A cysteine in an exposed loop, one of the closely spaced pair typical of glutaredoxins, marks this site on a glutaredoxin domain-containing protein from Bacillota. The binder is an 82-residue minibinder.

Target: MEKLIVFGSDKCPDCPPALEELDRKNISYEFVNITDSIPNLKRFLIIRDSNTKFEKIKNNGSVGIPCFYKDGDVFFNIEEIL

Starting design: NPNGGAINMPVSTVIAIVFAIVPNAQGDVADPDSEVTKADIDRALRAVVELMRKARKRTTDPEEHRQIREIFRLVRETRRAM

This is the structural model for those sequences.
């Protein structure tokens, strides 16, 4: 099984509830806090810059977190990855 | 939260991104053991600027205007230091 990566930040109000839901559902994930370090931010921005699912997010002036990354695909809600 | 993950962009989240970059950029780029490059910093600063240009056009909150001006100042200073 491919590992779920969640890009987010403890400074983003939507991120803690998303992680709590994953925990409740006993779903394993790696959390990448994009505000903790430049390498973490870089991992996110490479995806954000190259994935067309971010086009509307960029046009709306949003960061795009929490972002769920699995099997090379990007998702923005947990329902899409269950 | 079915809509929450991708779309929130409070200025406070971008401030947290700036604080991941600004104090660390010069040291990380200068460190031979670091994988962070000037191009990585430039990518991150461009994302910050674009987010803040959009926030500036939409906000009427004087405190957000002040925060956005300070963010632009920090970006300029970081670029000069590199």
């Amino acid at each position: 099984m491919e590992k779920l990566i969640v890009f987010g930040s403890d400074k983003c109000p939507d991120c803690p509830p998303a992680l709590e839901e994953l925990d409740r559902k006993n779903i394993s994930y790696e959390f990448v806090n994009i505000t903790d370090s430049i390498p973490n931010l870089k991992r996110f921005l490479i995806i954000r810059d190259s994935n067309t699912k971010f086009e509307k997010i960029k046009n709306n002036g949003s960061v795009g977190i929490p972002c769920f990354y699995k099997d090379g695909d990007v998702f923005f809600n947990i329902e899409e990855i269950l | 939260n079915p809509n929450g993950g991708a779309i929130n962009m409070p200025v406070s989240t971008v401030i947290a991104i700036v604080f991941a970059i600004v104090p660390n950029a010069q040291g990380d780029v200068a460190d031979p053991d670091s994988e962070v490059t000037k191009a990585d910093i430039d990518r991150a600063l461009r994302a910050v600027v674009e987010l803040m240009r959009k926030a500036r056009k939409r906000t009427t909150d004087p405190e957000e205007h002040r925060q956005i001006r300070e963010i632009f100042r920090l970006v300029r200073e970081t670029r000069r230091a590199m």

Every structure and binding effect here comes from computation, with nothing measured in a laboratory.

That cysteine is the target's C12. The binder begins with its first helix against the target's K11, T35, L41 and V63, and its second along K42, L45, D49 and the loop around G61. Each mutant is made from, and compared with, the working design, meaning the best so far.

## E35H and R43V

The binder's loop residue E35 grazes the target's K42, while R43, in helix 2, lies against L45 and forms a salt bridge with D49. Which way does predicted affinity move with E35H and R43V? Sharply downward. The mutant has no reliable pose. Valine cannot pair with D49, a plausible cause, though E35H may contribute.

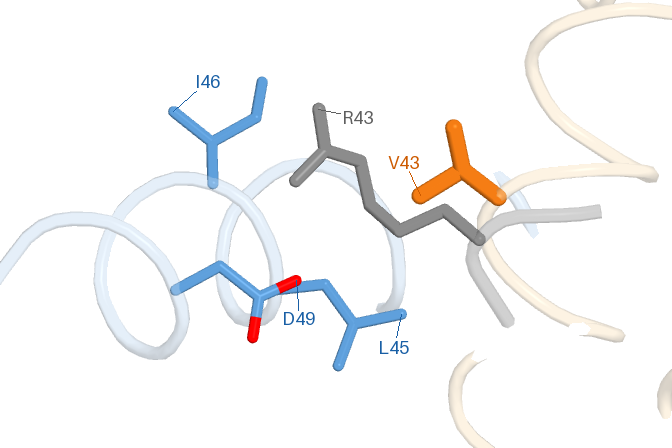
R43V beside the target's L45, I46 and D49, with the old side chain gray, the new one orange and target residues blue. Each close-up shows one of several predicted models, with close polar atoms joined by dashes; some don't hold up in repeat predictions, and the text doesn't count them.

## D40E and L51Q

In binder helix 2, D40 makes a salt bridge with the target's K42, and L51 rests on G61, S62 and V63. Is a mutant with D40E and L51Q predicted to bind at least as well as the working design? No, it falls far short, and its placement is uncertain. Glutamate keeps the charge but lengthens the reach, while glutamine makes a greasy contact polar. Either could be responsible.

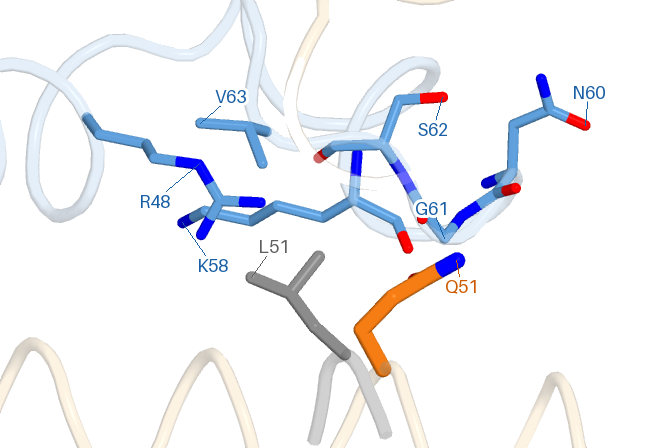
L51Q, laid onto the earlier design's pose, near the target's G61, S62 and V63.

## I17V and V36I

The binder's I17, in helix 1, touches the target's L41, and its loop residue V36 touches I38 and P39. Will I17V and V36I let it engage more strongly? No, much less strongly, by prediction. V17 meets T35 as well as L41, and I36 keeps the same partners, so the contacts do not explain the drop.

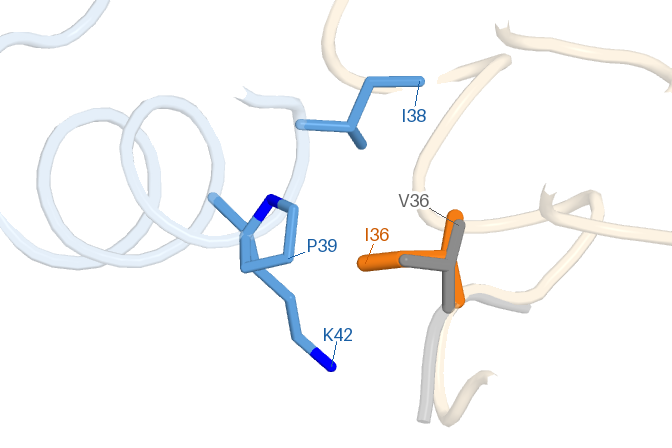
V36I with the target's I38, P39 and K42.

## A44L and A47Q

In binder helix 2, A44 only brushes the target's L41 and L45, and A47 sits against L45. Would A44L and A47Q disrupt binding? Yes, modelled binding suffers badly, and no dependable pose emerges. Glutamine's amide may suit this leucine surface poorly, or L44 may fit awkwardly; the pair cannot be separated.

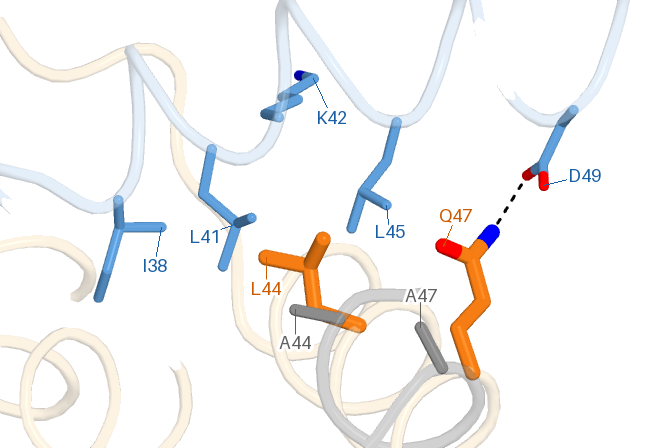
A44L and A47Q near the target's I38, L41 and L45.

## I17Y and A25N

In binder helix 1, I17 leans on the target's L41 and A25 hardly reaches I38. Where does computed affinity go with I17Y and A25N? A long way down, with no trustworthy pose. Both edits bring larger, more polar side chains toward hydrophobic partners, and either might spoil the fit.

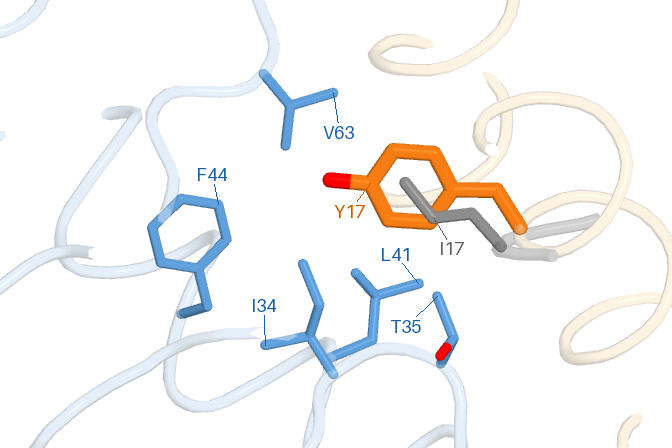
I17Y with the target's T35, L41 and V63.

## M9R and K54R

The binder's loop residue M9 has no lasting target contact, while K54, in helix 2, lies along the target's K58, N59 and G61. Does a mutant with M9R and K54R at least equal the working design? No, its predicted binding is weaker. R9 still finds no stable partner, and R54 keeps the lysine's contacts while adding hydrogen bonds to the backbone of K58 and N59. These contacts leave the decline unexplained.

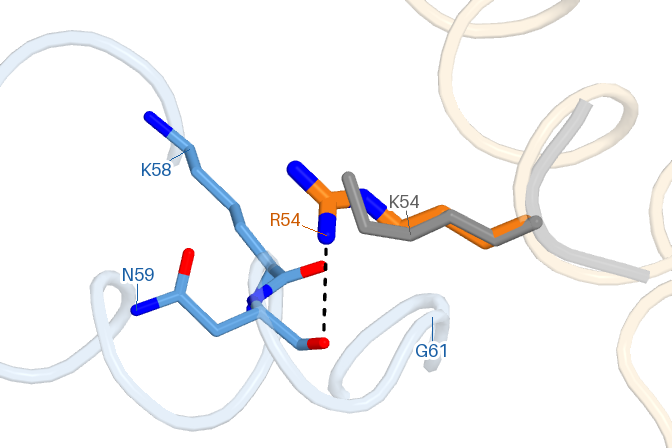
K54R beside the target's K58, N59 and G61.

## I21L

The binder's I21, in helix 1, rests on the target's L41. Will I21L strengthen the hold? No, it is expected to be far weaker. L21 reaches both I38 and L41, and the binder's M9 and P10 gain contacts, but its A20 leaves the target's T35. Moving the side chain's branch may unsettle how helix 1 sits, despite the added contacts.

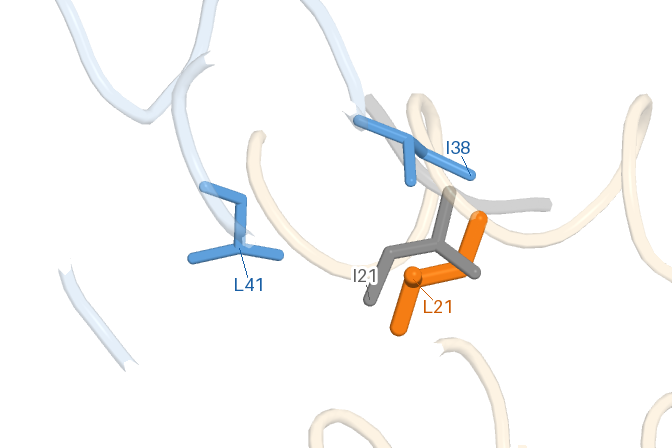
I21L with the target's I38 and L41.

## L51A

The binder's L51 covers the target's G61, S62 and V63. Would L51A alone disturb binding? Yes, severely in the model, leaving the pose unresolved. Alanine is probably too short to cover this loop. Together with the earlier glutamine mutant, this suggests a need for nonpolar bulk here.

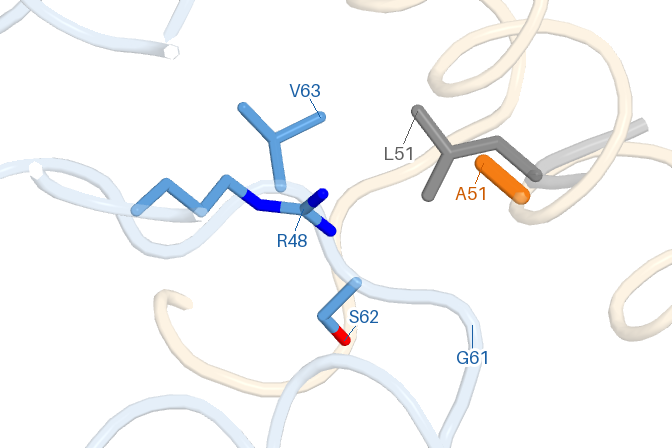
L51A near the target's R48, G61, S62 and V63.

## R43E

The binder's R43 lies on the target's L45 and pairs with D49. In which direction does R43E send predicted affinity? Steeply downward, with no convincing pose. Glutamate would face D49 with a like charge. Both this and the earlier valine remove the salt bridge, which points to the positive charge as important.

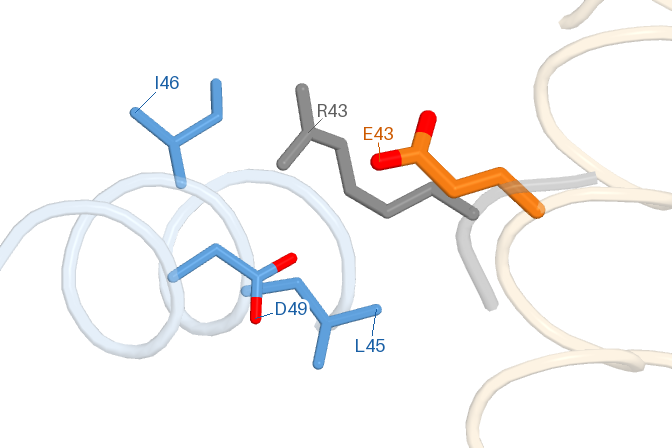
R43E beside the target's L45, I46 and D49.

## N24K and A44W

The binder's N24, in helix 1, skims the target's I38, and A44, in helix 2, skims L41 and L45. Does a mutant with N24K and A44W meet the working design's standard? Yes, and its predicted binding surpasses it. Both edits are carried forward.

K24 lies against the target's D36 and I38, W44 presses on L41, and the pose shifts. In the binder's opening loop, A6 gains the target's G64 and I65, and I7 gains K56. Meanwhile the binder's A16 leaves K11 and T35, and I17 leaves L41. Tryptophan may supply a broad hydrophobic face, and lysine suits an acidic neighbor, but neither can be credited alone.

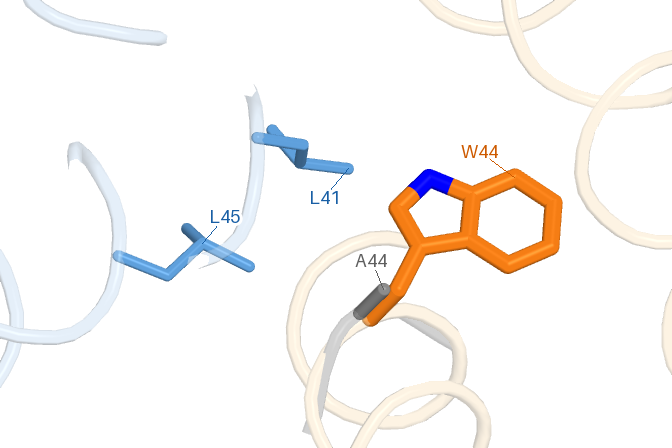
A44W with the target's L41 and L45.

## A6V and M9L

In the opening loop, the binder's A6 now nestles against the target's G64, I65 and F76. M9 touches S62 and V63, with a backbone hydrogen bond to S62. Will A6V and M9L tighten binding? No, the prediction is weaker. V6 contacts I57, G64 and F76 and bonds to S62 through its backbone, while L9 keeps only V63. The binder's I7 also loses its bond to S62. Branched side chains may displace the loop, at a cost that new helix contacts do not repay.

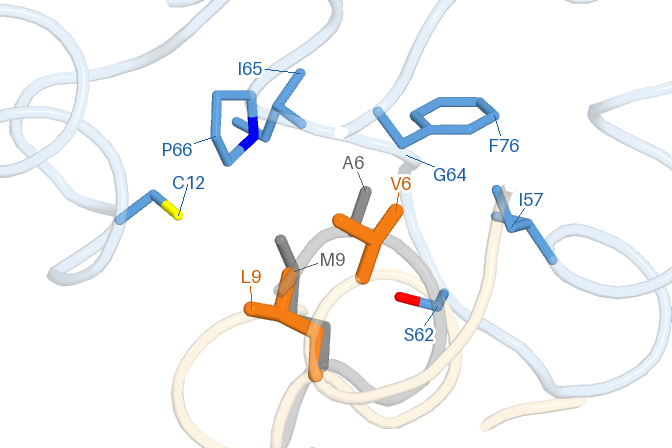
A6V and M9L near the target's I57, S62, G64, I65 and F76.

## N8L

The binder's loop residue N8 forms a hydrogen bond with the target's N60. Would N8L upset binding? No, modelled binding looks about the same, and the working design keeps N8. Leucine rests against N60 instead. The binder's L51 gains the target's G61, while its R58 loses a hydrogen bond to that residue's backbone. The exchanges may roughly cancel.

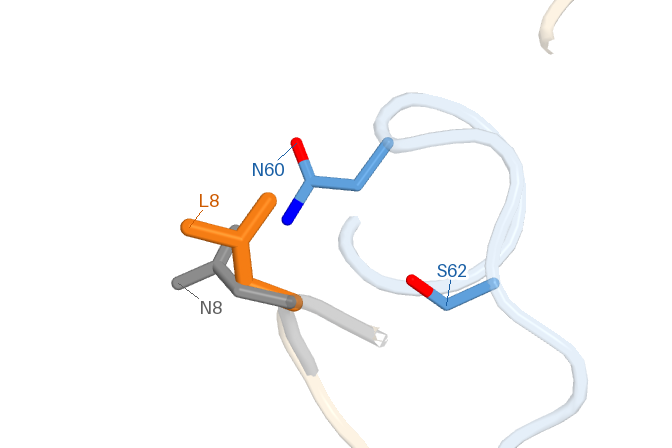
N8L with the target's N60 and S62.

## A6Y and I17R

The binder's A6 sits against the target's G64, I65 and F76, and I17 now contacts T35, V63 and I65. How does expected affinity move with A6Y and I17R? Far downward, and the binder cannot be placed with confidence. Tyrosine could crowd the loop, and arginine brings charge to a mostly nonpolar patch. Either or both may be at fault.

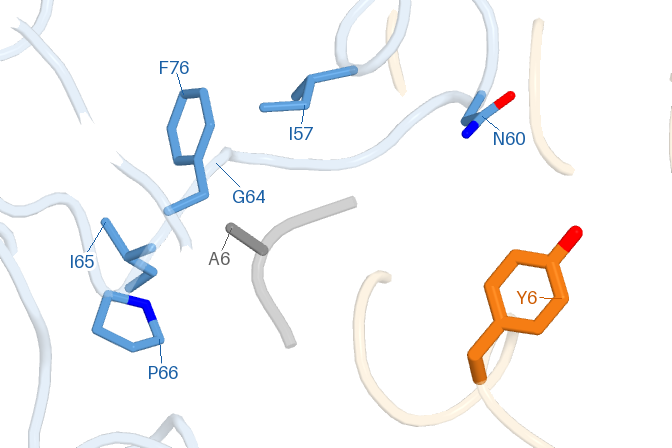
A6Y, laid onto the earlier design's pose, near the target's G64, I65 and F76.

## A47F

The binder's A47, in helix 2, now scarcely reaches the target's L45. Is A47F at least a match for the working design? Yes, it is predicted to bind better, and the edit is kept. F47 contacts L41, L45, R48 and V63, and the binder's K24 gains a hydrogen bond to the backbone of the target's D36. The ring probably fills a hydrophobic gap between target helix and loop. The earlier glutamine, tried with A44L before the pose shifted, offered no such nonpolar face.

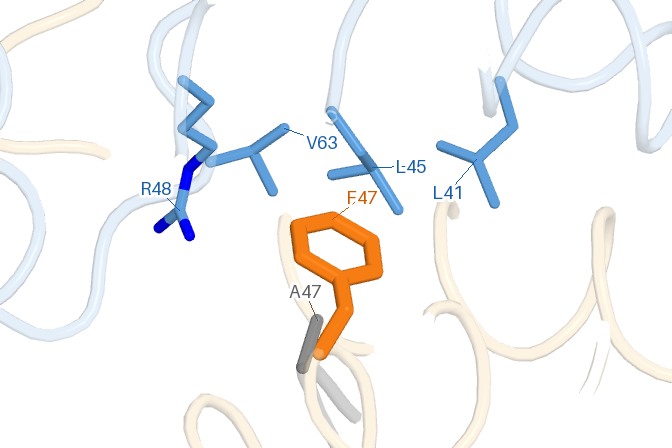
A47F among the target's L41, L45, R48 and V63.

## I7L

The binder's loop residue I7 touches the target's K56 and I57, and its backbone bonds to N60 and S62. Will I7L make the binder engage more strongly? No, about as strongly in the prediction, so I7 stays. Leucine retains all these contacts, suggesting that either branching pattern fits.

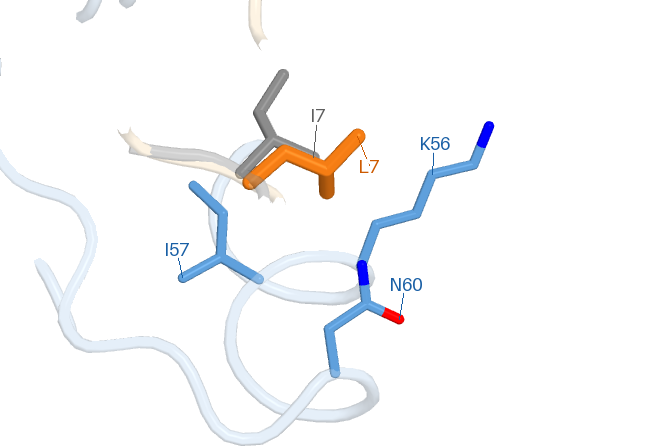
I7L with the target's K56, I57 and N60.

## M9W

The binder's M9 lies on the target's S62 and V63, its backbone bonded to S62. Would M9W disrupt binding? Yes, computed binding is much weaker. W9 reaches C12, V63 and I65 but gives up S62. The binder's I7 loses K56 and its own S62 bond, though A6 gains one, and I17 trades I65 for K11. As with A6V and M9L, the loop's attachment rearranges, perhaps because methionine's slim, flexible chain fits better.

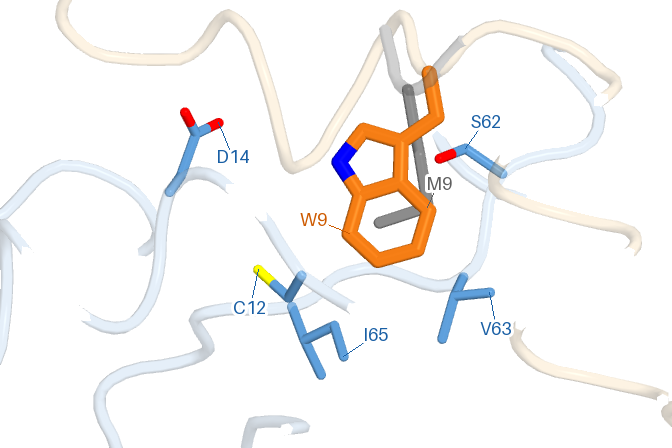
M9W near the target's C12, S62, V63 and I65.

## What the target wants

The best design carries N24K, A44W and A47F. It is predicted to bind far better than the start, with a confidently modelled interface.

Final design: NPNGGAINMPVSTVIAIVFAIVPKAQGDVADPDSEVTKADIDRWLRFVVELMRKARKRTTDPEEHRQIREIFRLVRETRRAM

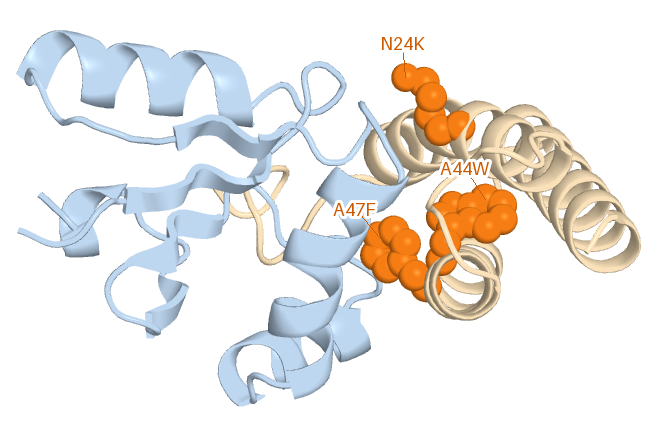
The final complex, with the target pale blue, the binder pale orange and side chains that differ from the start as orange spheres.

The predictions favor hydrophobic cover for the target's I38, L41, L45 and V63. The binder provides it through aromatic F47 and W44 and aliphatic I17, I21, V36 and L51. Around this core, they favor complementary charges: the binder's R43 with the target's D49, D40 with K42, E50 with R48, and K24 beside D36. Of these, only R43 is tested alone, and the benefit of K24 is inseparable from that of W44.

In the opening loop, the predictions favor keeping a small A6 against the target's G64, I65 and F76, with the backbones of I7 and M9 bonded to S62. Leucine is tolerated at binder positions 7 and 8. The edits to avoid are reversing the charge at 43, shrinking L51, putting tryptophan at 9 and even swapping I21 for leucine. Added contacts alone do not guarantee better predicted binding.